Client: The target is Gp437, with this sequence: MHYEETKKDLFTLPTDYVLAHCIATDARMGAGIAVEFAKRYGGLRPKLQNMDLAIGDVILYKKNILTHQVLNLITKKYSTGKPTRDSFNQTILNLKKVVLENNIKKIGMPLIGSGLDRLSWSESRNFIQETFKDIDVEIIVCKL

The starting nanobody, numbered sequentially along its chain, is: EVQLVESGGGLVQAGGSLRLSCVASGIIVSSNIMAWYRQPPGNERDWVATIWEELTFYADSVKGRFTVSRDNAKNTLYLQMNSLEPEDTATYYCWDLNSRIWGQGTLVTVSS

Structure prediction before any mutation:
């Protein structure tokens, strides 16, 4: 595994990076970086809202080859709520499973679980690194 | 149809041990992300442990005392509980992430 944190706009990564972000089961995508995902990847929010989503789900969205694919990590029940450490961690394990099943090699993400979600970034980072250490994947964490 | 059946609960004195079992059908225990939860009387369901492949994770309250494992030949998930305390009294549930199915639970009562 290759892991990097960098000061960069997530959406400027090359389109062969699959972009990951955390959302709630209601898929409102009305705050934080989820607003940008809803704006940039048309069809994403209505597709997710038509699904029976549960905490722990990881949904890969593929619009076309000209835009990033999106990994939607369902870490909490309501957009107004917060994930628990266990709901976040179980979702990250399922992310690894989806990454392996789809042969994903390049992932970009923000500081998932931090900010509005209030989880410790150092704990979330350590869990991500431990979970992916044994597989061939590049993970770039983009912060502004 | 996915079914999870927990067993092995009972009454035990503080300091004792129990091993819980969760026999699964309709899923393959060795390939799934699976967990144990517990619900103390009158309280919400709390996470206890998670297993996927060789990875295991534990709540702080049970680290060093509880061990999650599986027997792939029997399609069974286990929770070995050692050094039990009265605060461990709860109904213990097995859970499968992919199917979102819970078992019916097995009651563990730890007396002081």
């Amino acid at each position: 595994m290759h892991y990097e944190e960098t000061k960069k706009d997530l959406f400027t990564l090359p389109t062969d990076y699959v972009l990951a972000h955390c959302i709630a089961t209601d898929a409102r995508m009305g705050a934080g970086i989820a607003v940008e995902f809803a704006k940039r990847y048309g069809g994403l929010r209505p597709k997710l809202q038509n699904m029976d989503l549960a905490i722990g789900d990881v949904i890969l969205y593929k619009k076309n080859i000209l835009t990033h694919q999106v990994l939607n990590l369902i870490t909490k029940k309501y957009s107004t709520g917060k994930p628990t450490r266990d709901s976040f961690n179980q979702t990250i394990l399922n992310l690894k499973k989806v990454v392996l099943e789809n042969n994903i090699k390049k992932i970009g993400m923000p500081l998932i679980g931090s900010g509005l979600d209030r989880l410790s970034w150092s704990e979330s980072r350590n869990f991500i690194q431990e979970t992916f250490k044994d597989i061939d994947v590049e993970i770039i964490v983009c912060k502004l | 149809e996915v079914q999870l059946v927990e067993s092995g609960g009972g009454l035990v004195q503080a300091g004792g041990s129990l091993r819980l079992s969760c026999v699964a059908s309709g899923i393959i225990v060795s390939s799934n992300i699976m967990a144990w939860y517990r619900q103390p009387p009158g309280n919400e369901r709390d996470w206890v442990a998670t297993i996927w492949e060789e990875l295991t994770f534990y709540a702080d309250s049970v680290k060093g005392r509880f061990t999650v494992s599986r027997d792939n030949a029997k399609n069974t998930l286990y929770l070995q509980m050692n050094s039990l305390e009265p605060e461990d009294t709860a109904t213990y549930y097995c859970w499968d992430l992919n199917s979102r199915i819970w078992g019916q639970g097995t009651l563990v009562t730890v007396s002081s």

Consultant: All structures and outcomes here are predictions from computation, untested by experiment.

Client: The first step changes binder N to K at position 32 in CDR1 and F to M at position 57 in CDR2. N32 grazes target K97, while F57 packs against target L93 and F127. What happens?

Consultant: Predicted affinity falls, and no reliable pose emerges. Lysine may repel target K97, or flexible methionine may fit less snugly than the ring.

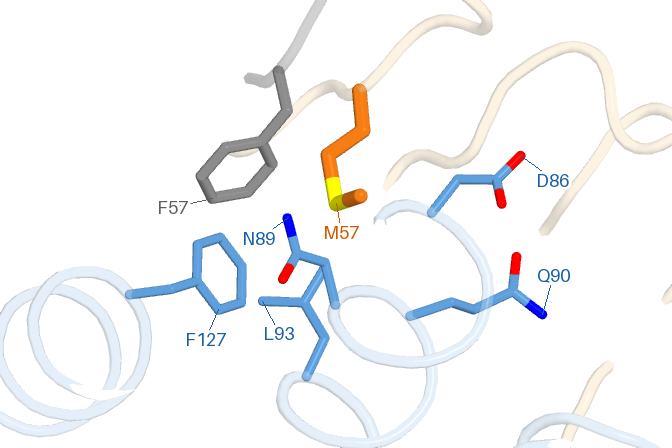
F to M at position 57 near target L93 and F127, with old side chains gray, new ones orange and target residues blue. Dashes in these pictures mark polar contacts in a single prediction; some don't hold up in repeat predictions, and the text doesn't count them.

Client: What about I to L at position 33, F to L at 57 and L to Q at 97, in CDR3? I33 lies against target L93 and N94, F57 against L93 and F127, and L97 against Q90 and N94.

Consultant: The trio is predicted to bind better and becomes the parent, the design we build on. In a shifted pose, L33 adds target K97 to its contacts, L57 adds N89, and Q97 hydrogen-bonds to the target's N94 backbone. An amide plausibly suits that polar spot, though no change can take sole credit.

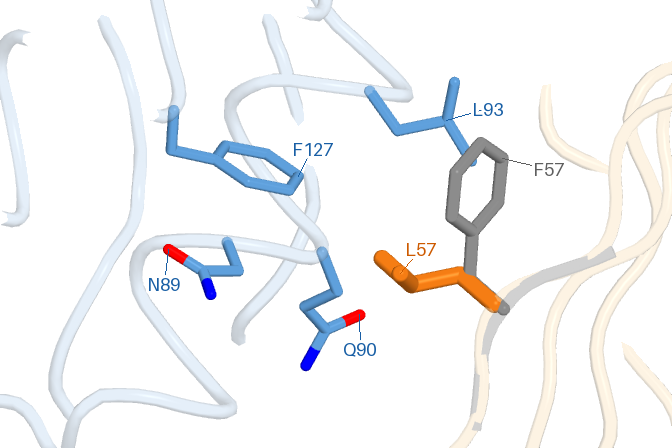
F to L at position 57 near target N89, L93 and F127, with the old binder laid onto the new pose.

Client: And R to L at position 100? This CDR3 arginine salt-bridges target D57 and hydrogen-bonds to the target's D52 backbone.

Consultant: Predicted affinity falls sharply, with no dependable pose. Leucine can form neither bond, which probably explains the loss.

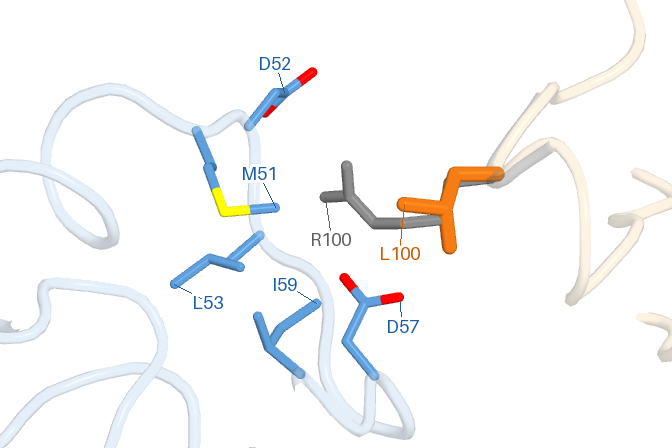
R to L at position 100, laid onto the parent's pose near target D52 and D57.

Client: How about N to Q at position 98, where the CDR3 asparagine hydrogen-bonds to target K97?

Consultant: It scores far below the parent. Q98 only brushes that lysine, and binder Q97 trades its target N94 backbone bond for a bond to K97. The extra length seems to misplace the amide.

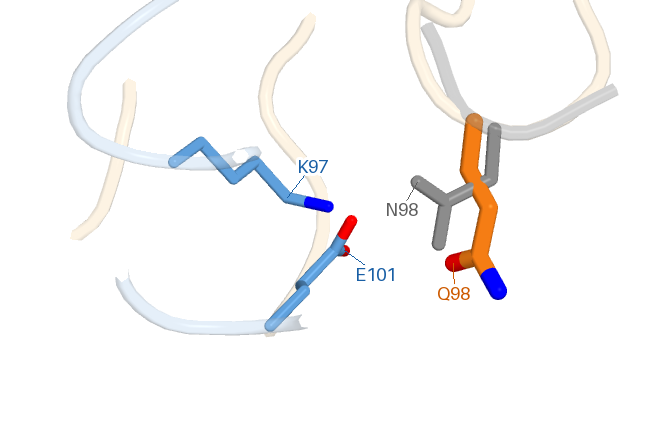
N to Q at position 98 beside target K97 and E101.

Client: Take I to N at position 28 with N to D at 98. I28, in CDR1, has no steady target contact; N98 bonds to target K97.

Consultant: The predicted effect is strongly positive, so both changes enter the parent. D98 forms a salt bridge with target K97, despite the like charge of target E101 nearby, while N28 makes no steady contact. Adding charge at asparagine's length is the likelier cause, but the changes are not separated.

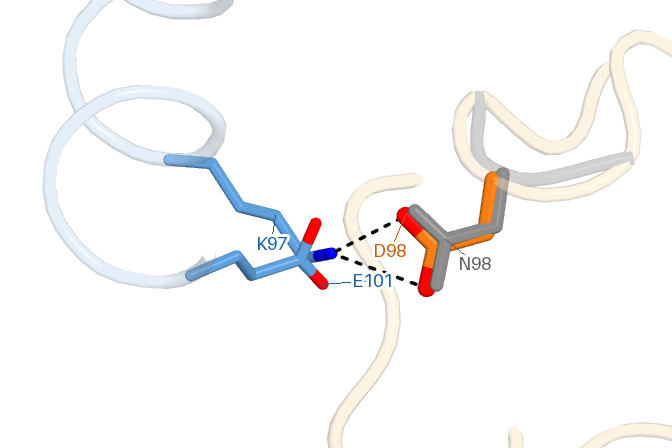
N to D at position 98 beside target K97 and E101.

Client: Next come W to I at position 52, Y to N at 58 and W to G at 95. W52, in CDR2, covers target L93, K96, K97 and L100. Y58 skims target D86, and W95 skims G56, D57 and N94.

Consultant: This is predicted to weaken binding greatly, and the pose is uncertain. Isoleucine probably cannot span tryptophan's broad patch, though losing the other rings could also destabilize the nanobody.

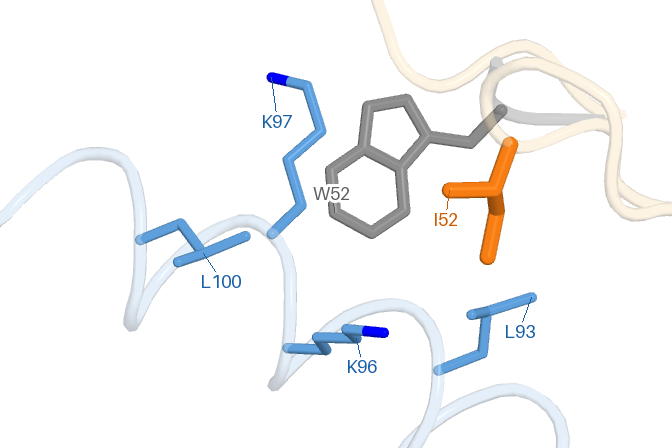
W to I at position 52, laid onto the parent's pose near target L93, K96, K97 and L100.

Client: What of Y to M at position 58, D to L at 98 and R to S at 100? Y58 is marginally near target D86, while D98 and R100 pair with target K97 and D57.

Consultant: Predicted affinity falls steeply, leaving no trustworthy pose. Removing both CDR3 salt-bridging residues is the likely reason.

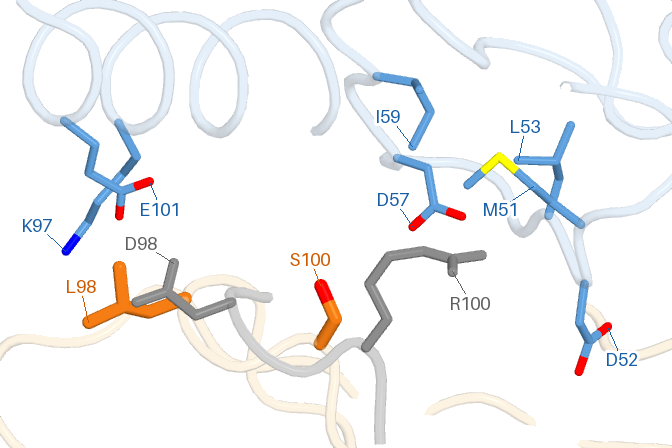
R to S at position 100 and D to L at 98, near target D52, D57 and K97.

Client: Consider three CDR2 changes: W to G at position 52, L to V at 55 and L to E at 57. W52 covers the patch around target L93, L55 grazes target L93 and K96, and L57 contacts target N89, L93 and F127.

Consultant: The variant is predicted to bind far worse and finds no convincing placement. Glycine removes a large packing surface, and glutamate brings charge to a greasy spot; either could be responsible.

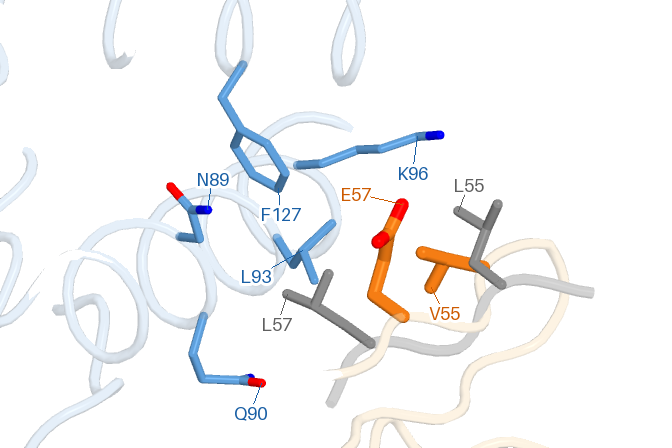
L to E at position 57 and L to V at 55, near target L93, K96 and F127.

Client: And S to P at position 31, L to D at 57 and A to V at 59? S31 and A59 lightly touch target K97 and D86 respectively; L57 rests on target N89, L93 and F127.

Consultant: The predicted effect is strongly negative, with the pose unresolved. Aspartate likely suits those hydrophobic neighbours poorly, although proline might also distort CDR1.

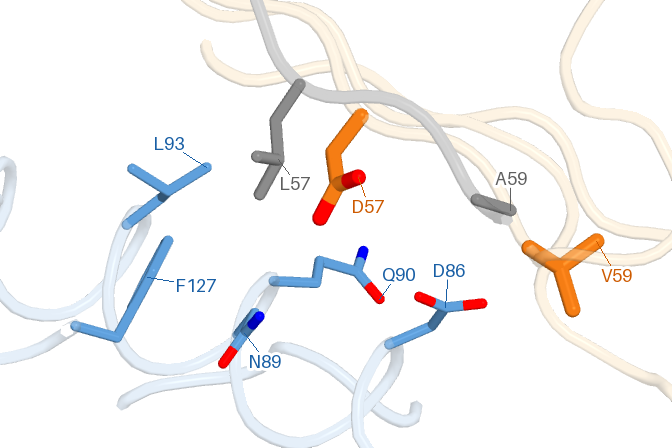
L to D at position 57 and A to V at 59, near target D86, L93 and F127.

Client: Suppose we change L to T at position 55 and Q to R at 97. L55 just reaches target L93 and K96, and Q97 bonds to the target's N94 backbone.

Consultant: Predicted affinity is essentially level, so the parent stays. T55 packs against target L93, and R97 salt-bridges target D57 and bonds to the I55 backbone. However, binder Y37 loses its hydrogen bonds to target I55 and Q90, so gains and losses may cancel.

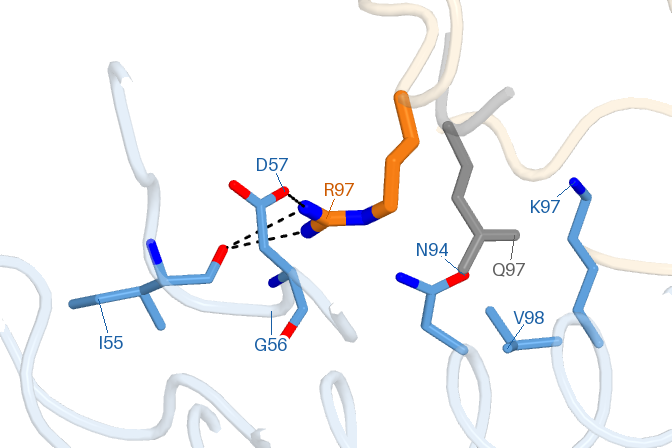
Q to R at position 97 near target I55, D57 and N94.

Client: What about M to L at position 34, a CDR1 residue with no steady target contact?

Consultant: Predicted affinity rises, and L34 joins the parent. It has no steady contact either, so the interface does not explain the gain. This position usually faces the nanobody's core, where leucine may support the loop better.

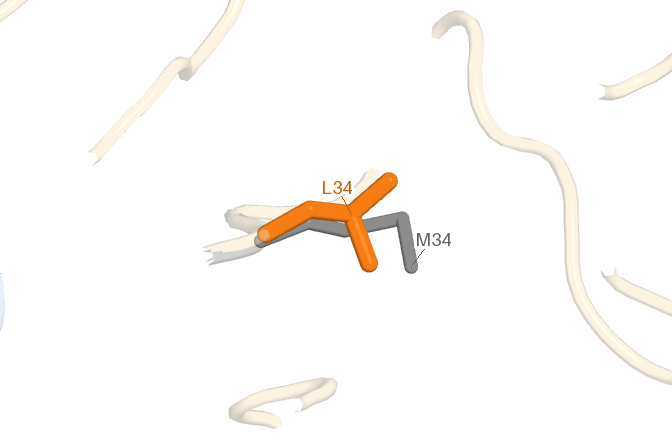
M to L at position 34, with no target residue close enough to draw.

Client: How do L to G at position 57 and Y to R at 58 fare? L57 sits against target N89, L93 and F127, and Y58 brushes target D86.

Consultant: They score well below the parent, by a large margin. G57 retains only a faint touch on target L93, and R58 finds no steady partner. Lost hydrophobic packing is a plausible cause.

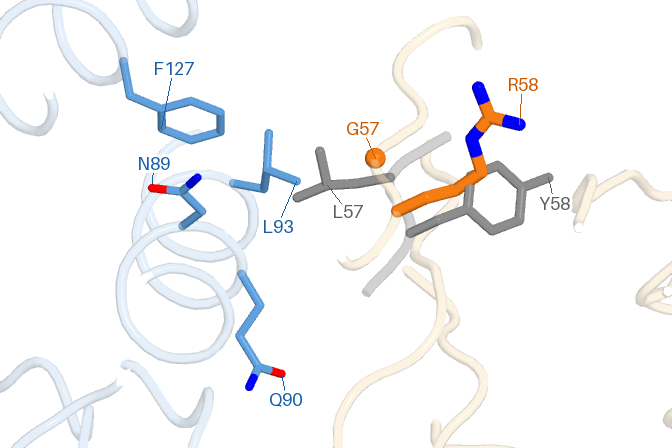
L to G at position 57 and Y to R at 58, near target N89, L93 and F127.

Client: And R to K at position 100, where arginine engages target D57 and the D52 backbone?

Consultant: That is predicted to weaken binding severely, and no pose is credible. Charge alone appears insufficient: arginine's longer reach and flat, multi-donor tip may be needed to hold both partners.

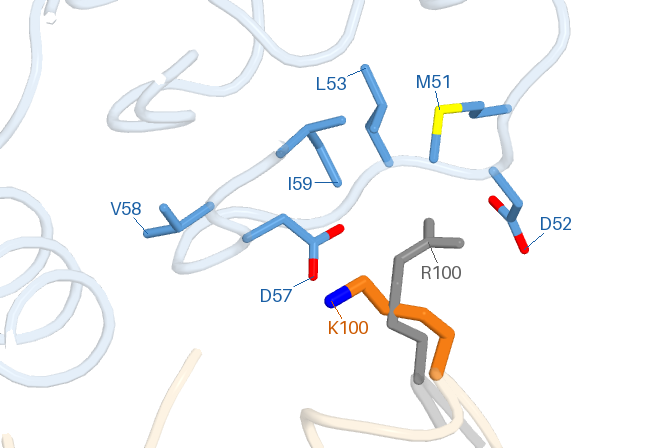
R to K at position 100 near target D52 and D57.

Client: Now take L to T at position 33, Q to L at 97 and R to P at 100. L33 packs against target N94 and K97, Q97 bonds to the target's N94 backbone, and R100 holds target D52 and D57.

Consultant: Predicted affinity falls a long way, and the nanobody sits differently. T33 meets target L93, binder L97 moves onto target L93, K96 and K97, and P100 hardly reaches K97. Losing the arginine probably frees CDR3 from its site, though the other changes may contribute.

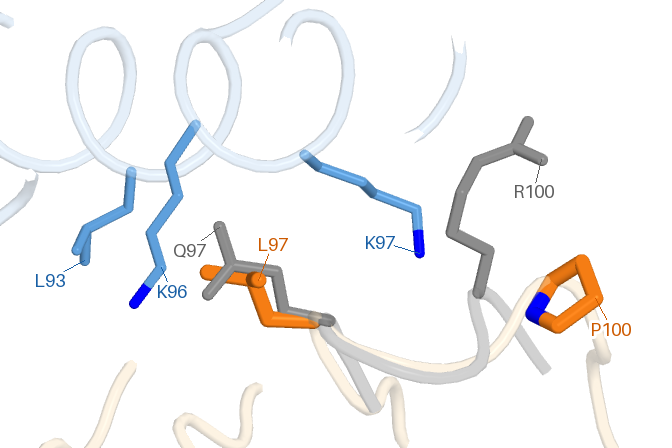
Q to L at position 97 and R to P at 100, near target L93, K96 and K97, with the old binder laid onto the new pose.

Client: What about L to P at position 55, which has only glancing contact with target L93 and K96?

Consultant: It is predicted to bind much worse, without a settled pose. Such light contacts hardly explain that; proline may bend CDR2 and displace binder W52 and L57.

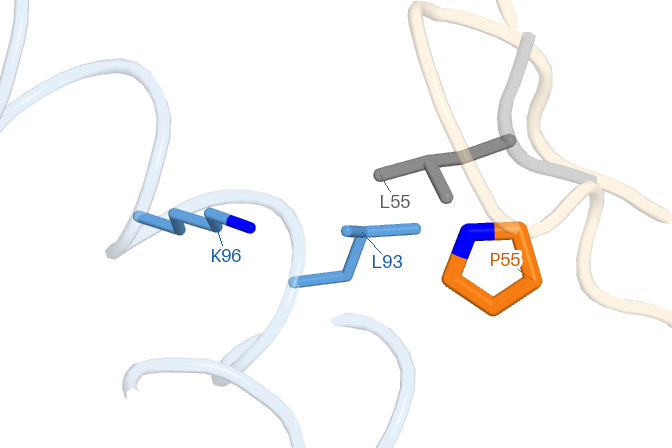
L to P at position 55, laid onto the parent's pose near target L93 and K96.

Client: Which design is best overall?

Consultant: The parent carrying N28, L33, L34, L57, Q97 and D98. It is predicted to bind far better than the start, with a confidently modelled interface: EVQLVESGGGLVQAGGSLRLSCVASGINVSSNLLAWYRQPPGNERDWVATIWEELTLYADSVKGRFTVSRDNAKNTLYLQMNSLEPEDTATYYCWDQDSRIWGQGTLVTVSS

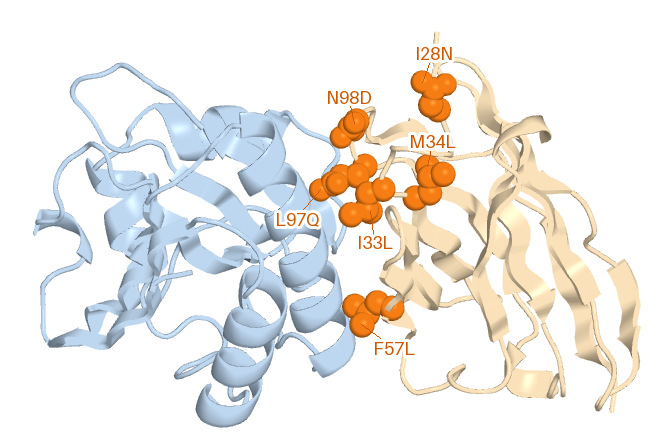
The final complex, with the target pale blue, the binder pale orange and side chains that differ from the start as orange spheres.

Client: So what does this target want from a binder?

Consultant: The predictions favor hydrophobic packing flanked by well-placed charges. Binder W52 spreads a broad ring over target L93, K96, K97 and L100, L57 covers target L93 and F127, and L33 lies against target N94 and K97. In CDR3, they favor arginine at 100 for target D52 and D57, a short acid at 98 for target K97, and a hydrogen-bond donor at 97. Leucine at 34 helps indirectly.

The framework also takes part, though no step varies these residues: Y37 bonds to target I55 and Q90, W47 packs against target D86 and Q90, and E44 pairs with target K77.

The clearest things to avoid are replacing R100, even with lysine, lengthening 98 to glutamine, and putting proline at 55. Shrinking W52 or placing an acid or glycine at 57 also looks unfavorable, although that evidence comes only from combined changes.